A groove between helices, with a nonpolar floor and a charged rim, asks a binder to cover greasy surface while accommodating the acidic and basic side chains next to it. That was the problem posed by this site on a TetR family transcriptional regulator C-terminal domain-containing protein from Streptomyces. Every structure and binding effect described here was computed, not measured.

Target sequence: MRGCPFLDAAAEYPDPDSAVHSCARDRKLLMLRLVTDLVTELGCREPAALAEQLVTLADGAAARARVLDDPEYGRHARAAAEILLDHARTGTG

Starting minibinder, 65 residues: VEEEIIKIAFRFKVAFLIFLAIAILRKVPDSDDEKKIKRISRKARKFIIVLIEDQKVIRKLIKKK

Modelled complex:
């Protein structure tokens, strides 16, 4: 098992709801780490805070796109992300 | 039903990550720097691969039901 220790636990304790919940949490942490790595390339002062804001936008846009059956809702999240990136970019030294 | 919800959320997050990588490239002061472009692209690709692997694991867990 590579990179998911909860899959091993699921095999010993076959509770699929518990394994699904833990894997979902791990995916959100990986998402946050990826976004943090990307915004660090920007050279901004608070990359962790920016990453939190961006993943919040991504999660919200995904939920709205699913509920409203409109794949174009990502446009709003992208516009908000550009504003956040521009603000962080301006603050880089 | 829940499998479909997870698929939609995953695809949307991957697309958003690709957008972020491009947007950051545009806002980096020397956006024509080939070395920076390769580094940012490599980081985004690595994490997209990890996300796809995790999605496959979650899909297997859901289908076991």
């Amino acid at each position: 098992m590579r990179g998911c220790p909860f899959l091993d636990a699921a095999a010993e304790y076959p509770d699929p709801d518990s394994a699904v919940h833990s894997c979902a949490r791990d995916r959100k942490l990986l998402m946050l780490r990826l976004v943090t790595d990307l915004v660090t390339e920007l050279g901004c002062r608070e990359p962790a805070a920016l990453a939190e804001q961006l993943v919040t936008l991504a999660d919200g846009a995904a939920a709205r796109a699913r509920v409203l059956d409109d794949p174009e809702y990502g446009r709003h999240a992208r516009a908000a992300a550009e504003i956040l990136l521009d603000h962080a970019r301006t603050g880089t030294g | 039903v829940e499998e479909e919800i997870i698929k939609i959320a995953f695809r949307f997050k991957v697309a958003f990550l690709i957008f972020l990588a491009i947007a950051i490239l545009r806002k980096v002061p020397d956006s024509d720097d080939e070395k920076k472009i390769k580094r940012i692209s490599r980081k985004a690709r690595k994490f997209i691969i990890v996300l796809i692997e995790d999605q496959k694991v979650i899909r297997k867990l859901i289908k076991k039901k």

The binder laid its first helix along the groove and its second alongside. Each round mutated the parent, meaning the best design so far, and was compared with it.

Round 1 made F19L+L20N+I24V in the first helix. Binder F19 had rested on target R78 and E82, L20 on V35 and L54, and I24 on L38, V39 and L85. The modelled interaction got much weaker, and no reliable pose emerged. Burying a polar amide while trimming its neighbors probably spoiled the packing, though the blame could not be divided.

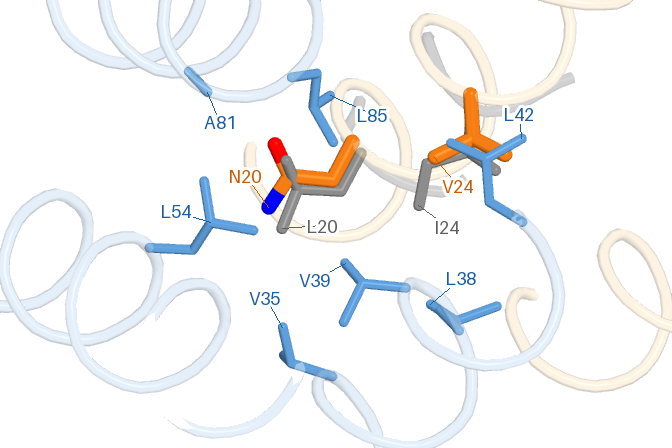
Binder I24V and L20N near target V35, L38, L54 and L85, with old side chains gray, new ones orange and target residues blue. Each close-up shows one of several predicted models, with close polar atoms joined by dashes; the description keeps to bonds found in a majority of the models.

Round 2 tried L17A+I40N, where L17 had touched target M31 and L34, and I40, on the second helix, had touched target E41. The predicted effect was negative. The variant could not be placed with confidence, but both mutations removed hydrocarbon from the interface, a plausible cost.

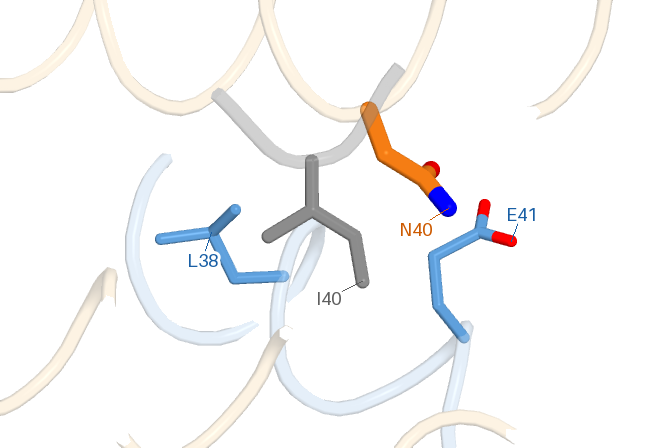
Binder I40N beside target L38 and E41.

In round 3, L20K+L61I changed the leucine over target V35 and L54 and a second-helix leucine lying against target A19 and C23. This variant was predicted to bind far more weakly, with no trustworthy pose. Lysine was the likelier culprit, since a charge is expensive to bury among nonpolar groups.

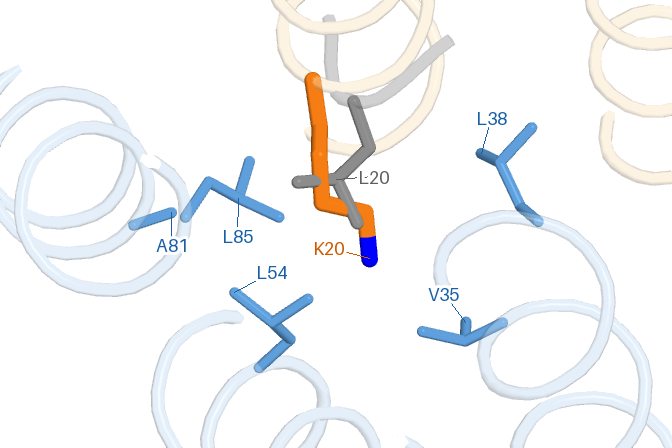
Binder L20K among target V35, L38, L54 and L85.

Round 4 combined L17F+K27H. L17 had covered target M31 and L34, while K27 had leaned on target L85 and formed a salt bridge with D86. The prediction hardly moved. F17 met target V35, and H27 lay against target L42, L85 and R89. Either the salt bridge was dispensable or new contacts offset it, including a hydrogen bond from binder K43 to the backbone of target D37.

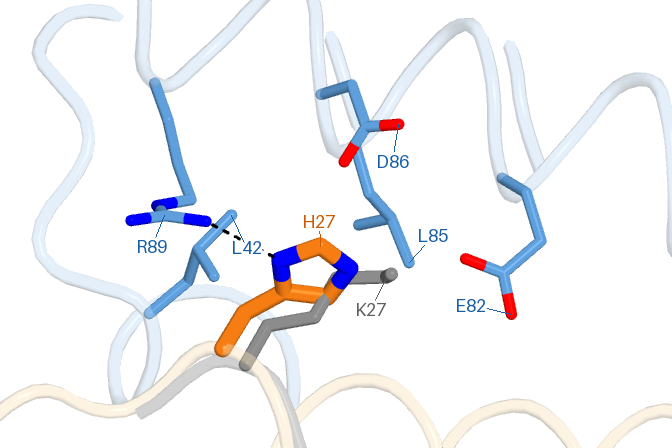
Binder K27H with target L42, L85, D86 and R89.

Round 5 introduced I40L+L61W, replacing residues that had contacted target E41 and target A19 and C23, respectively. It performed about like the parent in silico. In a shifted pose, L40 reached target L38 as well as E41, and W61 met target F6. The new packing seemed to be an even trade, as binder F12 left target A61 and A62.

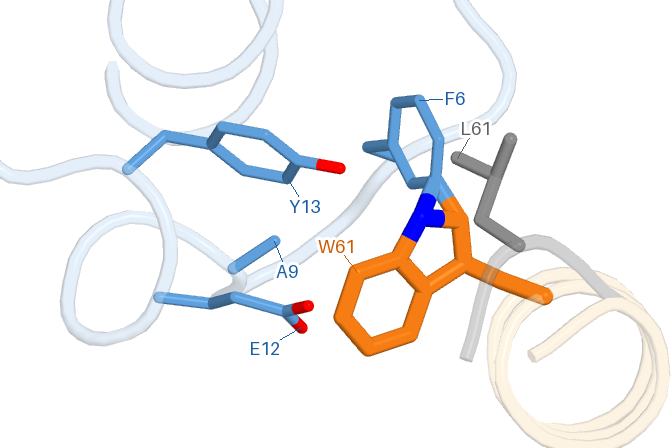
Binder L61W near target F6 and Y13, with the old binder laid onto the new pose.

Round 6 was K43M+K65E. K43 had formed a salt bridge with target E41, and the terminal K65 had no consistent partner. The predicted effect was neutral. M43 spread over target D37, L38 and E41, while E65 only grazed target Y13 and V20. Nonpolar contact may have substituted for the ion pair.

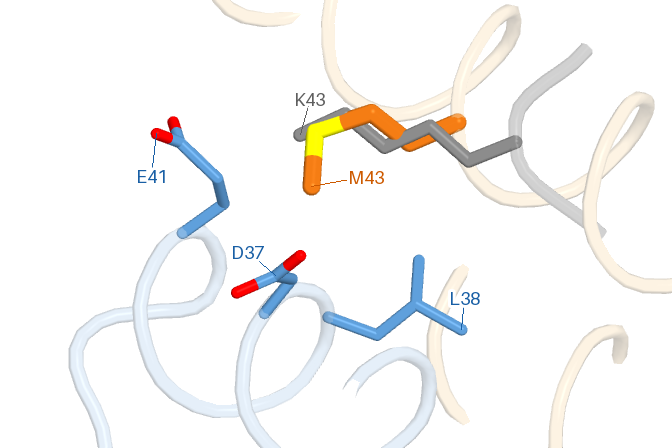
Binder K43M alongside target D37, L38 and E41.

Round 7 made A9V+I24T. A9 had lacked a stable contact, whereas I24 had sat among target L38, V39 and L85. The variant underperformed in silico and its placement was uncertain. Threonine would put a hydroxyl into an oily patch, although crowding by V9 could also have contributed.

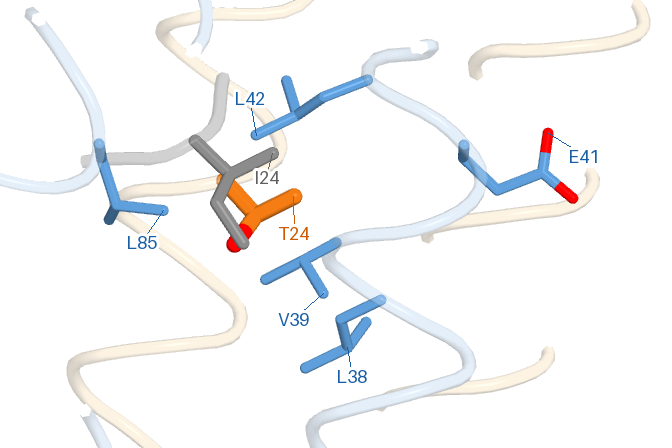
Binder I24T near target L38, V39 and L85.

In round 8, K27D+R39K altered the residues that had made salt bridges to target D86 and E41, respectively. The predicted effect was strongly negative, leaving no dependable pose. R39K kept its charge, but K27D would bring an acid close to target E82 and D86. Because histidine had been tolerated at 27, repulsion seemed a better explanation than loss of the bridge alone.

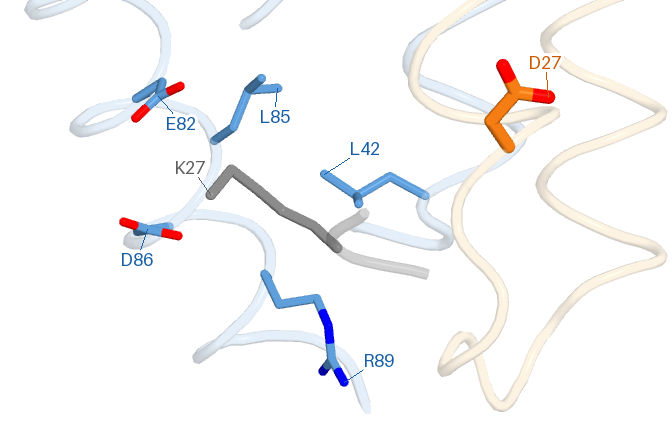
Binder K27D near target E82, D86 and R89, with the variant laid onto the parent's pose.

Round 9 paired A9S+D54K. A9 had no regular partner, and D54 had lain against target R27. The modelled interaction stayed about as strong. S9 brushed target R66, and K54 rested on target L30. Tolerance of a charge reversal suggested that position 54 had room to find another neighbor.

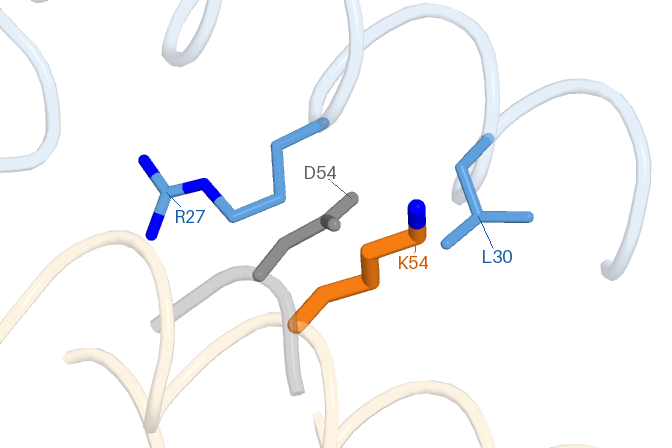
Binder D54K with target R27 and L30.

Round 10 tested L20F+I40L, at the positions facing target V35 and L54 and target E41. The variant was predicted to bind more weakly, and its contacts could not be assigned reliably. I40L had been tolerated in round 5, so suspicion fell on the phenyl ring, perhaps too bulky for the space leucine filled.

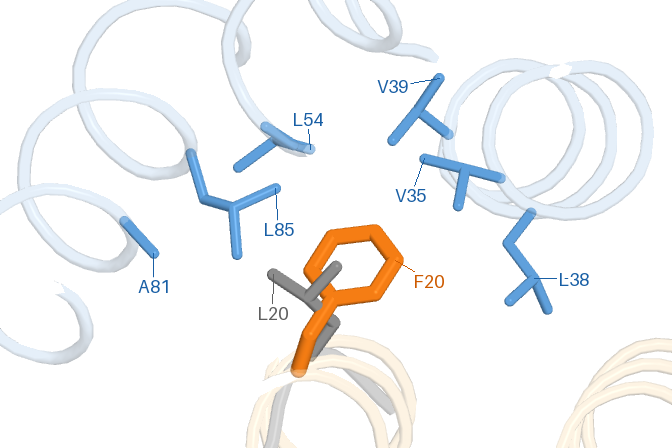
Binder L20F among target V35, L54, A81 and L85.

Round 11 made F12V+K13A+A44V. F12 had covered target A61, A62 and G74. K13 had touched target M31 and paired with D59, but also sat near the like-charged target K28. A44 had skimmed target L38. Predicted binding was essentially unchanged. The pose shifted, with V12 on target A61, A62, A65 and P71, while A13 and V44 made only glancing contact. New packing by binder A9 and relief of repulsion may have balanced the lost salt bridge.

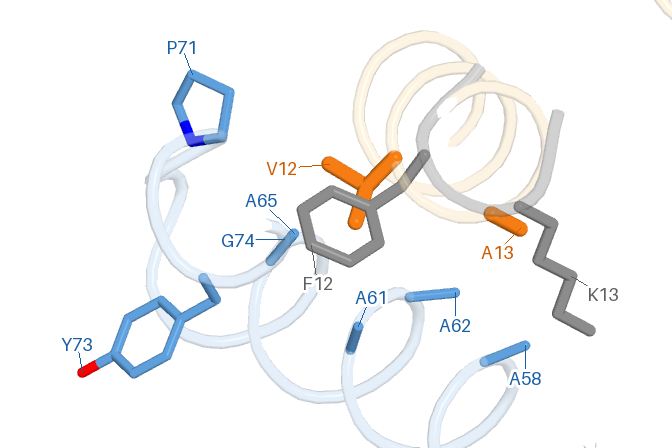
Binder F12V and K13A over target A58, A61, A62, A65 and P71.

Round 12 introduced F12R+F16Q. F12 had lain over target A61, A62 and G74, and F16 against target A58, A77, R78 and A81. The variant underperformed badly in silico and yielded no convincing pose. This alanine-rich floor presumably offered polar side chains little in return for shedding water.

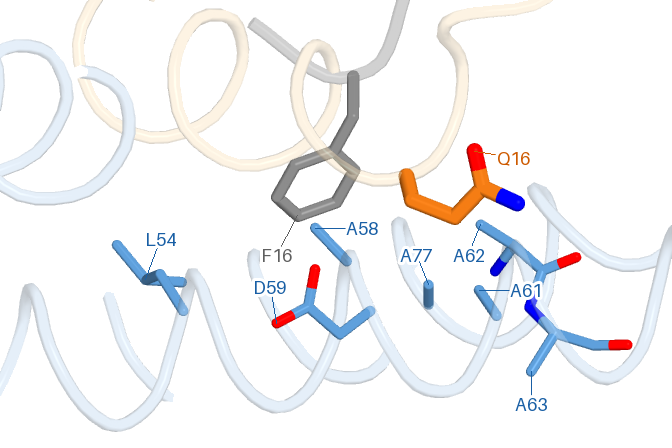
Binder F16Q near target A58, A61 and A77, with the variant superimposed on the parent's pose.

In round 13, I24R+L61I replaced the isoleucine contacting target L38, V39 and L85 and the leucine contacting target A19 and C23. The modelled interaction became far weaker, with no well-defined pose. A long, charged arginine probably suited that nonpolar patch poorly, though L61I was never tested alone.

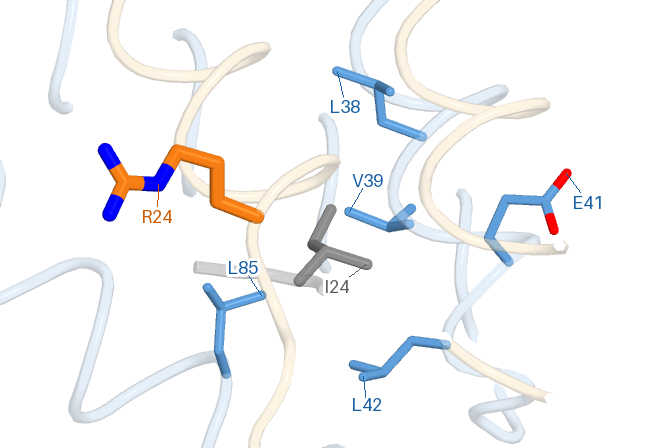
Binder I24R near target L38, V39, L42 and L85, with the variant laid onto the parent's pose.

Round 14 tried L20M+K43Q, where L20 had packed against target V35 and L54 and K43 had paired with target E41. Much weaker binding was predicted, and there were no reliable contacts to explain so large a response to mild mutations. Since K43M had given up the same salt bridge harmlessly, position 20 may have needed leucine's branched shape as well as its hydrophobicity.

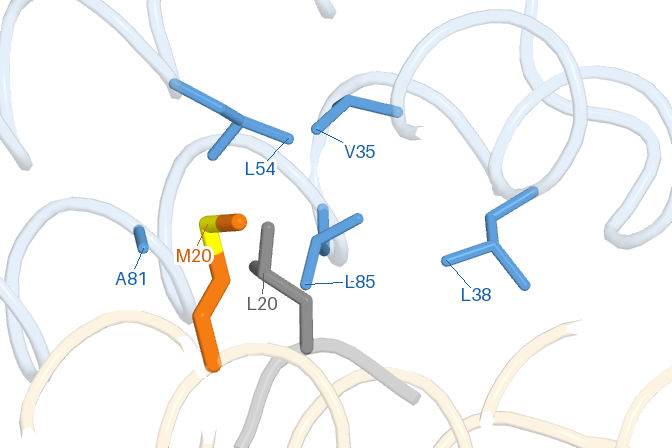
Binder L20M among target V35, L38, L54 and L85.

Round 15 applied I5G+K13N+F19W to the parent, still the starting design. I5 had grazed target R66, K13 had contacted target M31 and D59 near K28, and F19 had rested on target R78 and E82. The variant outperformed the parent in silico and replaced it. With the pose shifted, W19 covered target A81 along with R78 and E82, N13 hydrogen-bonded to target D59, and G5 stayed marginal. Binder K27 and I40 also reached target L42. The larger ring plausibly buried more surface, while asparagine kept a polar partner without the like-charge penalty, but no mutation was isolated.

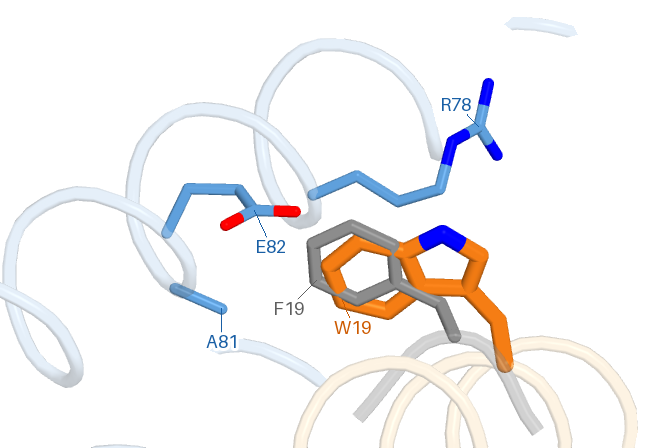
Binder F19W against target R78, A81 and E82.

Round 16 added I8L+F12V to this new parent. I8 had made no lasting contact, while F12 by then touched target A61, A62, A65, P71, Y73 and G74. The modelled interaction got stronger, and both mutations were kept. L8 reached target A65, D69 and P71, and V12 retained target A61, A62, A65 and P71. Valine may have left room for leucine beside it. F12V had been part of a neutral combination in round 11, so the gain could have depended on L8 or on the changed background.

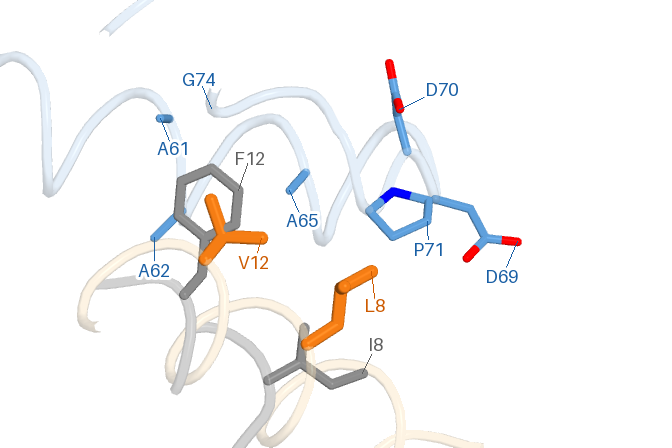
Binder F12V and I8L with target A61, A62, A65, D69 and P71.

Round 17 made V1S+A23R. The terminal V1 had no steady partner, and A23 had only just reached target E82. The predicted effect was positive, and the variant became the parent. S1 remained unengaged, while R23 lay against target E82 and formed a salt bridge with it. Binder L8 lost its contact with target D69. The new ion pair was the likeliest source of the gain, though V1S came with it.

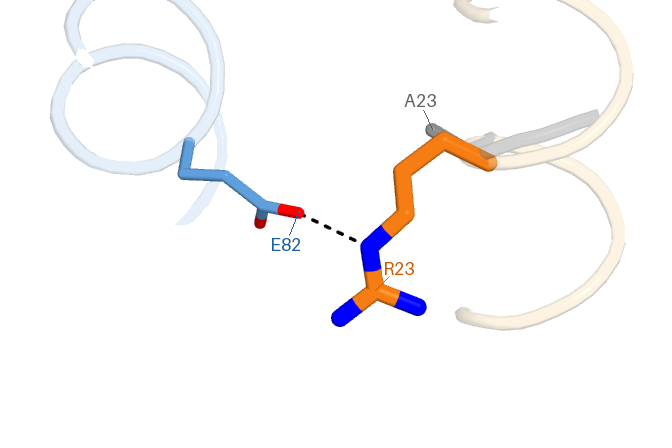
Binder A23R next to target E82.

The best design overall carried V1S+I5G+I8L+F12V+K13N+F19W+A23R. It was predicted to bind far more tightly than the start, with a confidently modelled interface.

Final sequence: SEEEGIKLAFRVNVAFLIWLAIRILRKVPDSDDEKKIKRISRKARKFIIVLIEDQKVIRKLIKKK

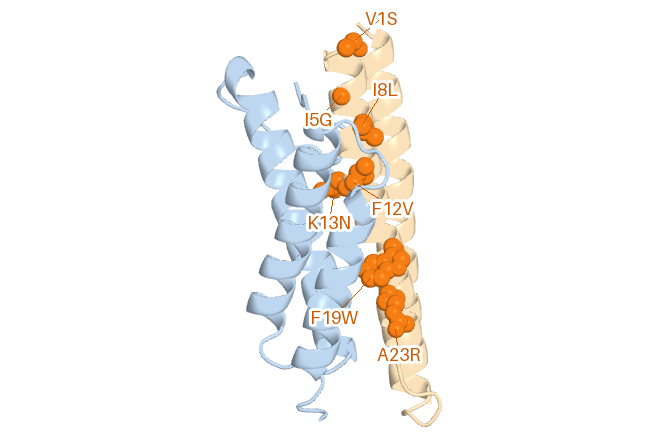
The final complex, with the target pale blue, the binder pale orange and side chains that differ from the start as orange spheres.

For this target, the predictions favored a nonpolar stripe along the binder's first helix. L8 and V12 covered the area around target A65 and P71, F16 lay on the alanine-rich floor, and W19 spanned target R78, A81 and E82. Position 17 appeared to want a sizable hydrophobe. L20 and I24 looked least forgiving, since every variant that changed either underperformed in silico, albeit always with other mutations present. On the second helix, I40 and F47 added nonpolar cover.

Around that stripe, the predictions favored polar groups matched to the target's acids: a neutral hydrogen-bond donor at 13 for target D59, arginine at 23 for target E82, and lysine at 27 near target E82 and D86. Binder R39 and K43 paired with target E41, although the bridges at 27 and 43 could apparently be traded for packing. The changes to avoid were polar or charged side chains on the groove floor, even hydrophobic replacements for L20, and an acid at 27 facing the acidic rim.